The target is a bromodomain-containing protein from Amniota, shown as what may be a single domain. Its binding site combines loop residues with neighbouring helices.

Target sequence: MELQLTPFTVLLRSVLDQLQEKDSARIFAQPVNLKEVPDYLDHIKHPMDFSTMRKRLDAQGYKNLSEFEEDFNLIIDNCMKYNAKDTIFYRAAVRLRDQGGVNQVLEVLKKKVQH

The binder is a nanobody, and both chains are numbered sequentially, without antibody numbering.

Starting design: QVQLVESGGGSVQAGGSLRLSCAASGNTSSIKLSGWFRQAPGKEREGVAALLNRGDEGYYADSVKGRFTVSLDNAKNTVYLQMNSLKPEDTALYYCAANLTLHRNLRIFDDNRDYWGQGTQVTVSA

Computed backbone of the complex, before any changes:
């Protein structure tokens, strides 16, 4: 059984693909491995990663752009909360945030729809 | 296993430019982080630049920001260090280094790297 793709789901899939391309090292591609980081849930109440966002998107689990953006921001904020500022992981999160992520992609896609 | 071979070192007058190359061979698809370090006579080895695999922008030591650029050519499995506006204090043996794993506590310029090249000499005369 194939999931029905709505215009909104198609839009968010395009946004998610573009955001994940900015994570070229795939640091945020999968959940943090709790066996390798056993204290992670002591610090991070709502883990998030691109694979989890993609599963929710494929199940049409995003009602609006705000819910989608909240999950993307969790990826960034969790990484910056758990990891020290001078680590590769922290700096990768800062760059993902600063590359203009969701807002810039949404502005481009809104212009394509305005015709 | 990964092998790293640096090239492009040499002598240049202050204000000049050089481009270093670091050719990687072996299991190159597993490299997660590439970096350049240098060691001047009488000093400890220090980080110069680092680049996440397939990343667009490098990380730089303050002493080289705006003058050095790190980049990757995926087709050649080669990492470059473009060094402009060279100064005598840039004189050092330059090493390429790589990590296959990004540990969460890995600082950008820790010299705890999985693989190292043998180094290429850069000499900048006044």
């Amino acid at each position: 059984m194939e999931l029905q793709l709505t215009p909104f789901t198609v839009l968010l899939r395009s946004v998610l693909d573009q955001l994940q391309e900015k994570d070229s090292a795939r640091i945020f591609a999968q959940p943090v491995n709790l066996k390798e980081v056993p204290d992670y849930l002591d610090h991070i109440k709502h883990p998030m990663d691109f694979s989890t966002m993609r599963k929710r998107l494929d199940a049409q689990g995003y009602k609006n752009l705000s819910e989608f953006e909240e999950d993307f921001n969790l990826i960034i904020d969790n990484c910056m909360k758990y990891n020290a500022k001078d680590t590769i992981f922290y700096r990768a999160a800062v760059r993902l945030r600063d590359q203009g992520g969701v807002n810039q992609v949404l502005e481009v896609l809104k212009k394509k729809v305005q015709h | 296993q990964v092998q790293l071979v640096e090239s492009g070192g040499g002598s240049v007058q202050a204000g000049g430019s050089l481009r270093l190359s670091c050719a990687a061979s072996g299991n190159t698809s597993s490299i997660k982080l590439s970096g350049w370090f240098r060691q001047a006579p009488g000093k400890e080895r220090e980080g110069v630049a680092a680049l996440l695999n397939r990343g667009d922008e490098g990380y730089y030591a303050d002493s080289v920001k705006g003058r050095f650029t790190v980049s990757l050519d995926n087709a050649k499995n080669t990492v470059y260090l473009q060094m402009n506006s060279l100064k005598p204090e840039d004189t050092a043996l330059y090493y390429c280094a790589a990590n296959l794993t990004l540990h969460r506590n890995l600082r950008i310029f820790d010299d705890n790297r999985d693989y190292w090249g043998q180094g290429t000499q850069v000499t900048v005369s006044a």

The site's loops supply S24 to I27, V32, V37, N83, A84, D86 and T87, and its helices supply Y82, I88, F89, R91, A92 and R95. Every structure and binding effect here is computed, not measured. Substitutions are always in the binder, and each trial is made on, and compared with, the running best.

## Trial 1

Is L102D+L106K better, worse or a tie?

Result: Far worse, by prediction. In CDR3, L102 rests against target I27 and F89, and L106 against I88. The variant has no reliable pose, plausibly because charges suit this hydrophobic patch poorly.

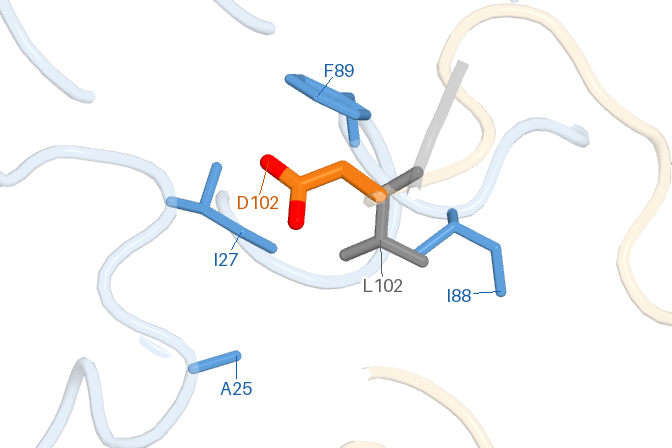
L102D overlaid on the earlier pose near target I27, I88 and F89, with the old side chain gray, the new orange and target residues blue. The close-ups each come from a single predicted structure, whose polar contacts are dashed; the text goes by what most predictions agree on, which may be fewer bonds.

## Trial 2

Is the R107S variant predicted to bind less well than the running best?

Result: No, better binding is predicted, and R107S is kept. Arginine's salt bridge to target D86 gives way to a hydrogen bond from serine to that residue's backbone. Elsewhere, binder D56 gains a backbone hydrogen bond to target S24, while contacts with target I27, Y82 and I88 thin out, so the cause may not be local.

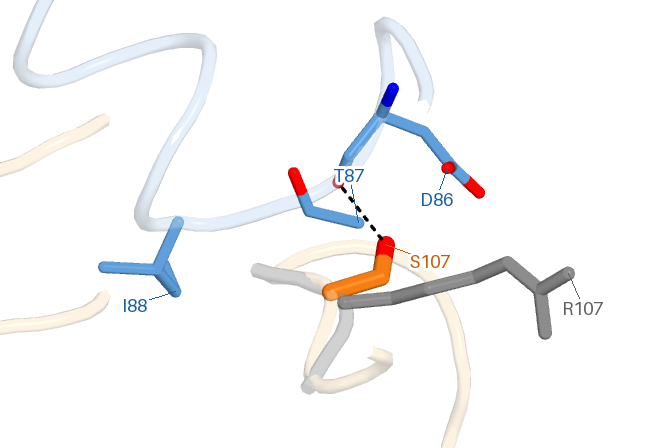
R107S beside target D86, T87 and I88.

## Trial 3

Would G55F+L102I help or hurt?

Result: Hurt, badly, in the prediction. G55 in CDR2 only grazes target S24 and A25, and L102 touches F89. No dependable pose emerges; either the added ring or isoleucine's different branching could be responsible.

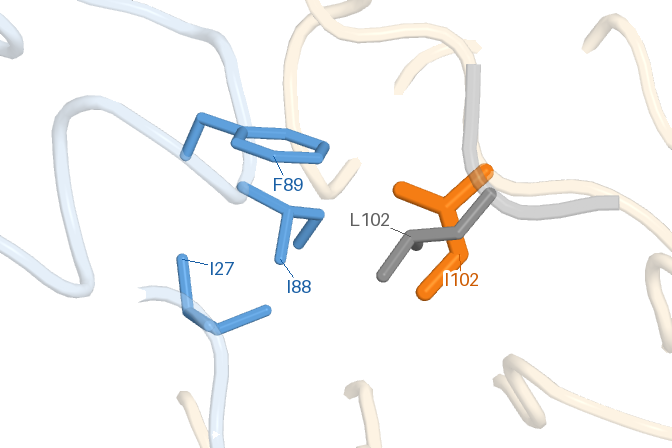
L102I overlaid on the earlier pose near target I27, I88 and F89.

## Trial 4

What does L102Y do to predicted affinity?

Result: Predicted affinity falls sharply. Leucine's contact with target F89 gives way to an uncertain pose. This lone substitution suggests that a larger, aromatic side chain fits poorly here.

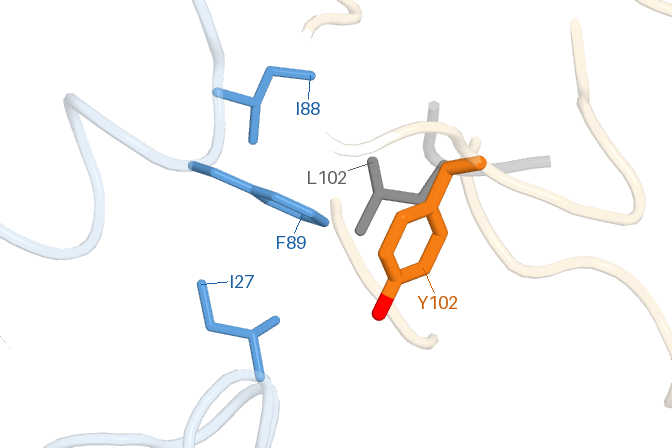
L102Y near target I27, I88 and F89.

## Trial 5

How does G58F+Y59D look for binding?

Result: Poor; modelled binding deteriorates. In CDR2, G58's backbone hydrogen bond to target R95 becomes a glancing touch. Y59 lies along target R91, A92 and R95, whereas aspartate makes only a salt bridge to R91. The charge pair apparently cannot repay the combined losses.

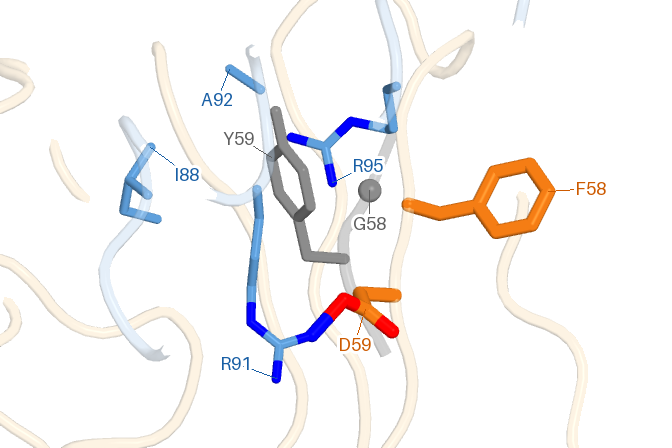
G58F+Y59D near target R91, A92 and R95.

## Trial 6

Which tag fits E57I+R104P: better, worse or tie?

Result: Better, as computed, and both are kept. Position 57 still lies against target R95 but gives up its salt bridge and its hydrogen bonds to R95 and Q99. Position 104 shifts from target V32 and F89 to V37, Y82 and F89, a cluster suited to proline's nonpolar ring. Binder N105 also gains hydrogen bonds to target Y82 and N83. Neither substitution can be credited alone.

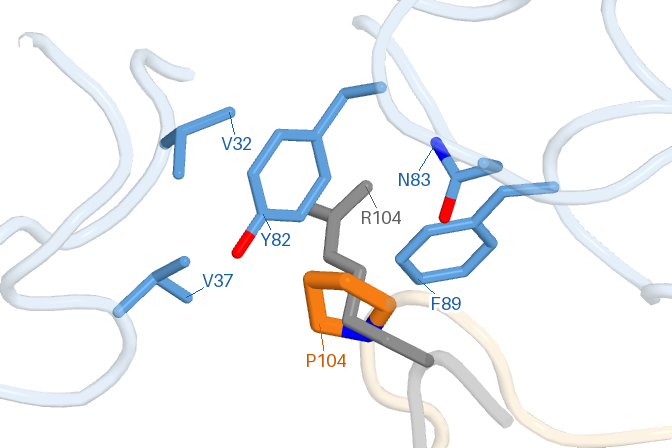
R104P among target V32, V37, Y82, N83 and F89.

## Trial 7

Is L33W+L102F expected to bind less well than the running best?

Result: Yes, much weaker binding is predicted. L33 in CDR1 meets target I88, and L102 meets F89. With rings replacing both leucines, no trustworthy pose remains, perhaps through crowding.

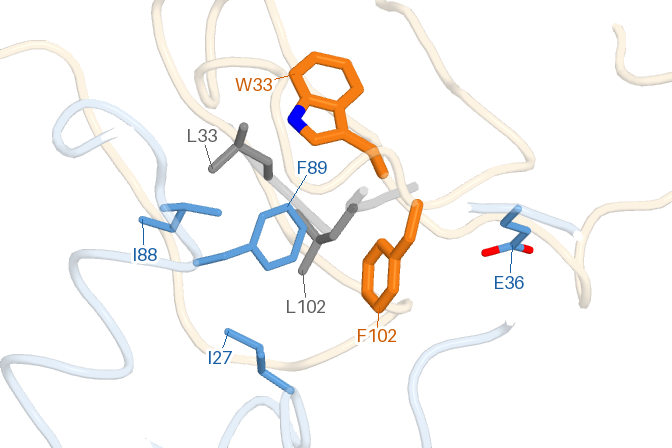
L33W+L102F near target I27, I88 and F89.

## Trial 8

Does Y59I+H103S help or hurt the interaction?

Result: It is predicted to hurt greatly. Y59 covers target I88 and R91, while H103 only brushes F89. The variant has no settled pose. Losing tyrosine's broad face may matter, but so may shrinking position 103.

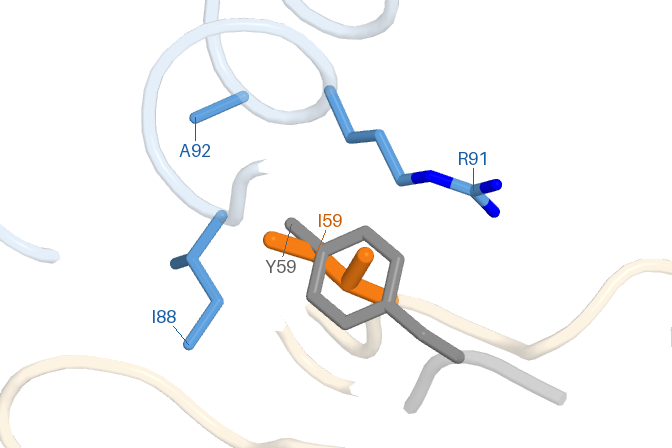
Y59I near target I88, R91 and A92.

## Trial 9

How does I57E+L106Q affect computed affinity?

Result: Computed affinity drops steeply. Glutamate restores the salt bridge to target R95. Glutamine keeps the backbone hydrogen bond to target I88 but loses leucine's side-chain packing there. That loss is a plausible cause, though it is not tested separately.

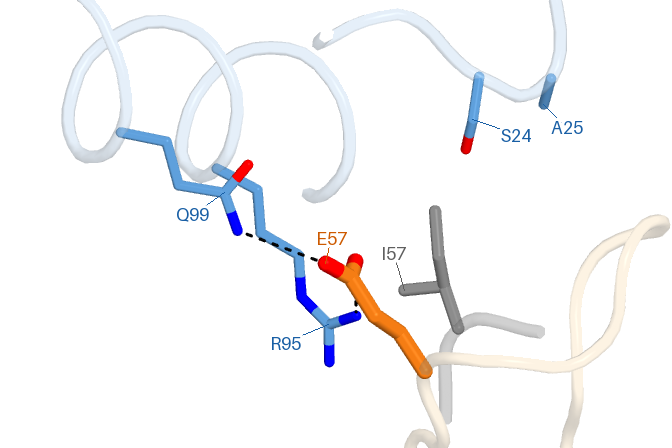
I57E near target R95 and Q99.

## Trial 10

What is the outlook for L52Q+N105Y?

Result: Very poor; predicted binding deteriorates. L52 in CDR2 leans on target I88. N105 hydrogen-bonds to the backbone of target Y82 and A84, and through its own backbone to N83. The pose becomes unreliable, perhaps because glutamine is too polar or tyrosine cannot reproduce the small amide's bonds.

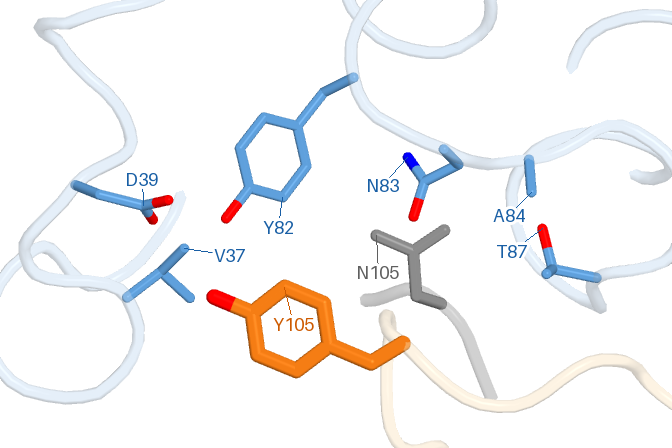
N105Y overlaid on the earlier pose near target Y82, N83 and A84.

## Trial 11

Is N53Q better, worse or a tie?

Result: A predicted tie, so the running best stays. Neither amide makes lasting contact with the target from this CDR2 position, which probably explains the indifference.

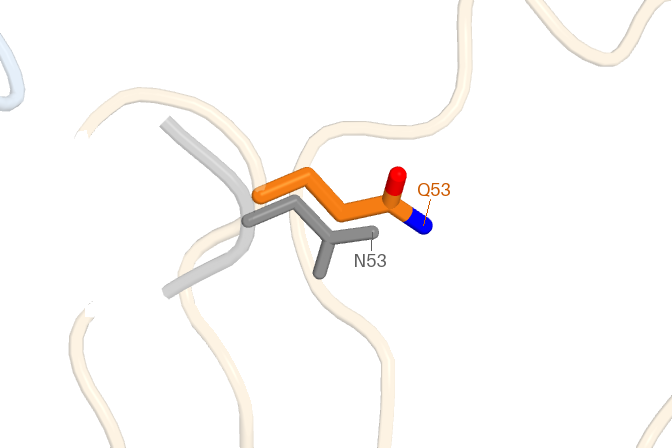
N53Q, with no target residue close enough to draw.

## Trial 12

Is L33Y+I108Y expected to weaken binding?

Result: Yes, far weaker binding is predicted. L33 touches target I88, while I108 in CDR3 nestles against D86, T87, I88 and R91 and shares a backbone hydrogen bond with D86. No convincing pose survives, so either tyrosine may be too bulky.

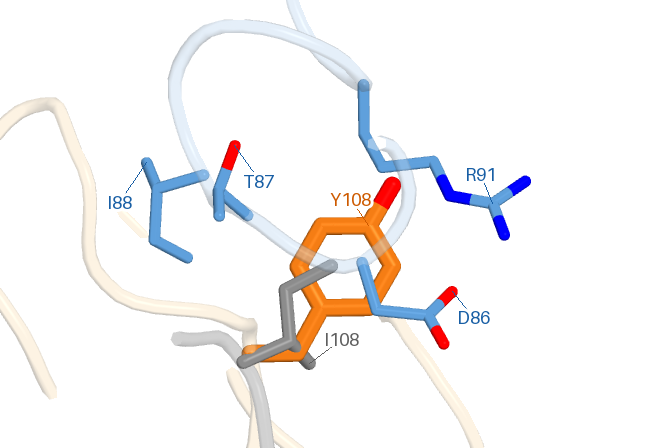
I108Y overlaid on the earlier pose near target D86, T87, I88 and R91.

## Trial 13

Would L102F+I108L help or hurt?

Result: Hurt, by a large modelled margin. The old contacts, L102 with target F89 and I108 around D86, give way to an uncertain pose. L102F repeats the ring tried earlier, so the milder I108L cannot be judged alone.

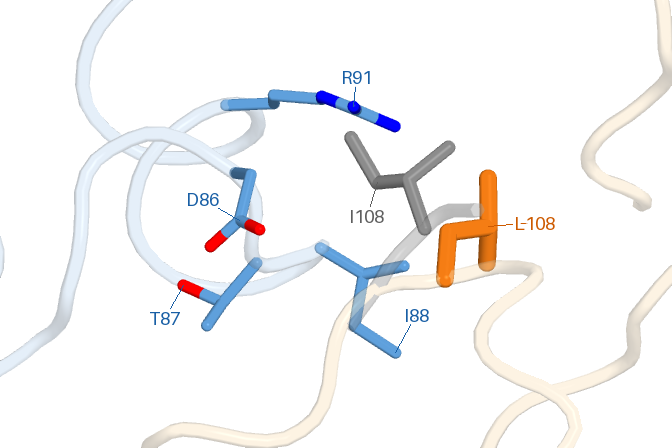
I108L near target D86, T87, I88 and R91.

## Trial 14

What effect does H103Y have on modelled affinity?

Result: Predicted affinity increases, and H103Y is kept. Histidine and tyrosine both merely skim target F89 from CDR3, so the contacts do not explain the gain.

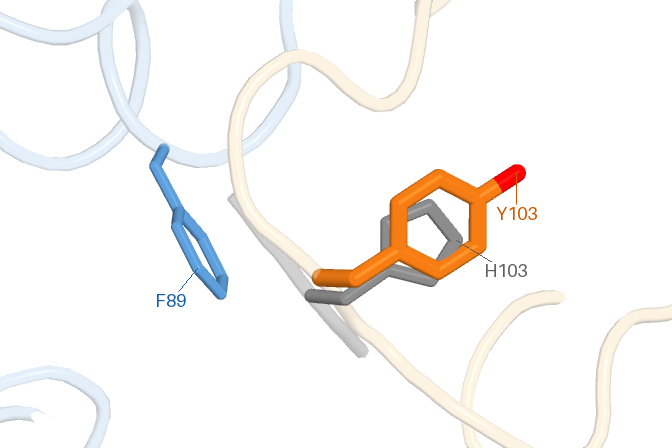
H103Y beside target F89.

## Trial 15

How does P104Q+S107R look for binding?

Result: Promising: modelled binding improves, and both are kept. Glutamine retains proline's contacts with target V37, Y82 and F89 and adds a hydrogen bond to N83. Arginine replaces serine's faint contacts with a salt bridge to target D86. Because removing this arginine helped in trial 2, its value may depend on its surroundings, or glutamine may supply the gain.

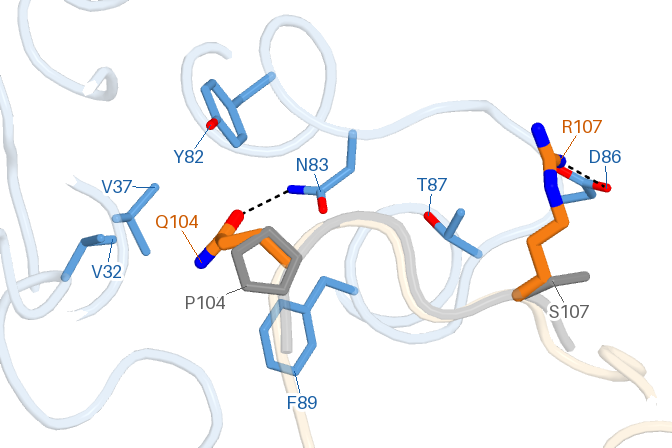
P104Q+S107R near target V37, Y82, N83, D86 and F89.

## What the target wants

The best design overall comes from trial 15. It carries E57I+H103Y+R104Q relative to the start and is predicted to bind far better, with a well-defined interface.

Final design: QVQLVESGGGSVQAGGSLRLSCAASGNTSSIKLSGWFRQAPGKEREGVAALLNRGDIGYYADSVKGRFTVSLDNAKNTVYLQMNSLKPEDTALYYCAANLTLYQNLRIFDDNRDYWGQGTQVTVSA

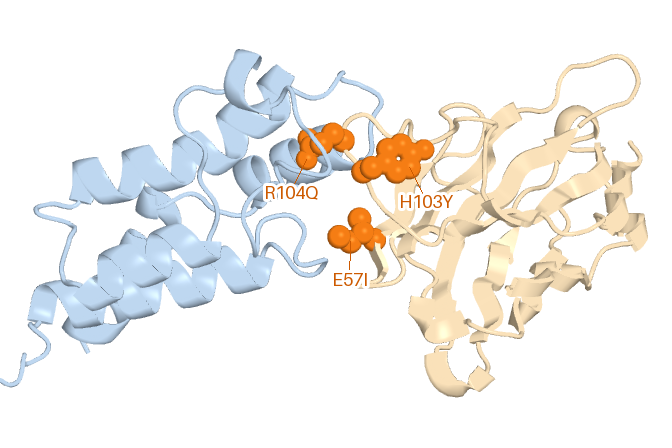
The final complex, target pale blue and binder pale orange, with side chains that differ from the start as orange spheres.

The predictions favor aliphatic side chains around target I88 and F89: binder L33, L52, L102, L106 and I108. Every variant altering one of these fares far worse, though only L102Y is tested alone. Binder Y59 spans target I88 and R91, and I57 offers a nonpolar surface to R95.

They also favor precise polar contacts from CDR3. Binder Q104 combines packing with a hydrogen bond to target N83, N105 engages the Y82 to A84 backbone, and the backbones of L106 and I108 pair with target I88 and D86. Tyrosine is preferred to histidine at binder 103, position 107 accommodates serine or arginine, and position 53 takes either amide.

The predictions discourage rings or polar groups in place of those aliphatic residues, and trading packing for charge pairs: the variants that add a salt bridge to target R91 or R95 while giving up packing both lose ground.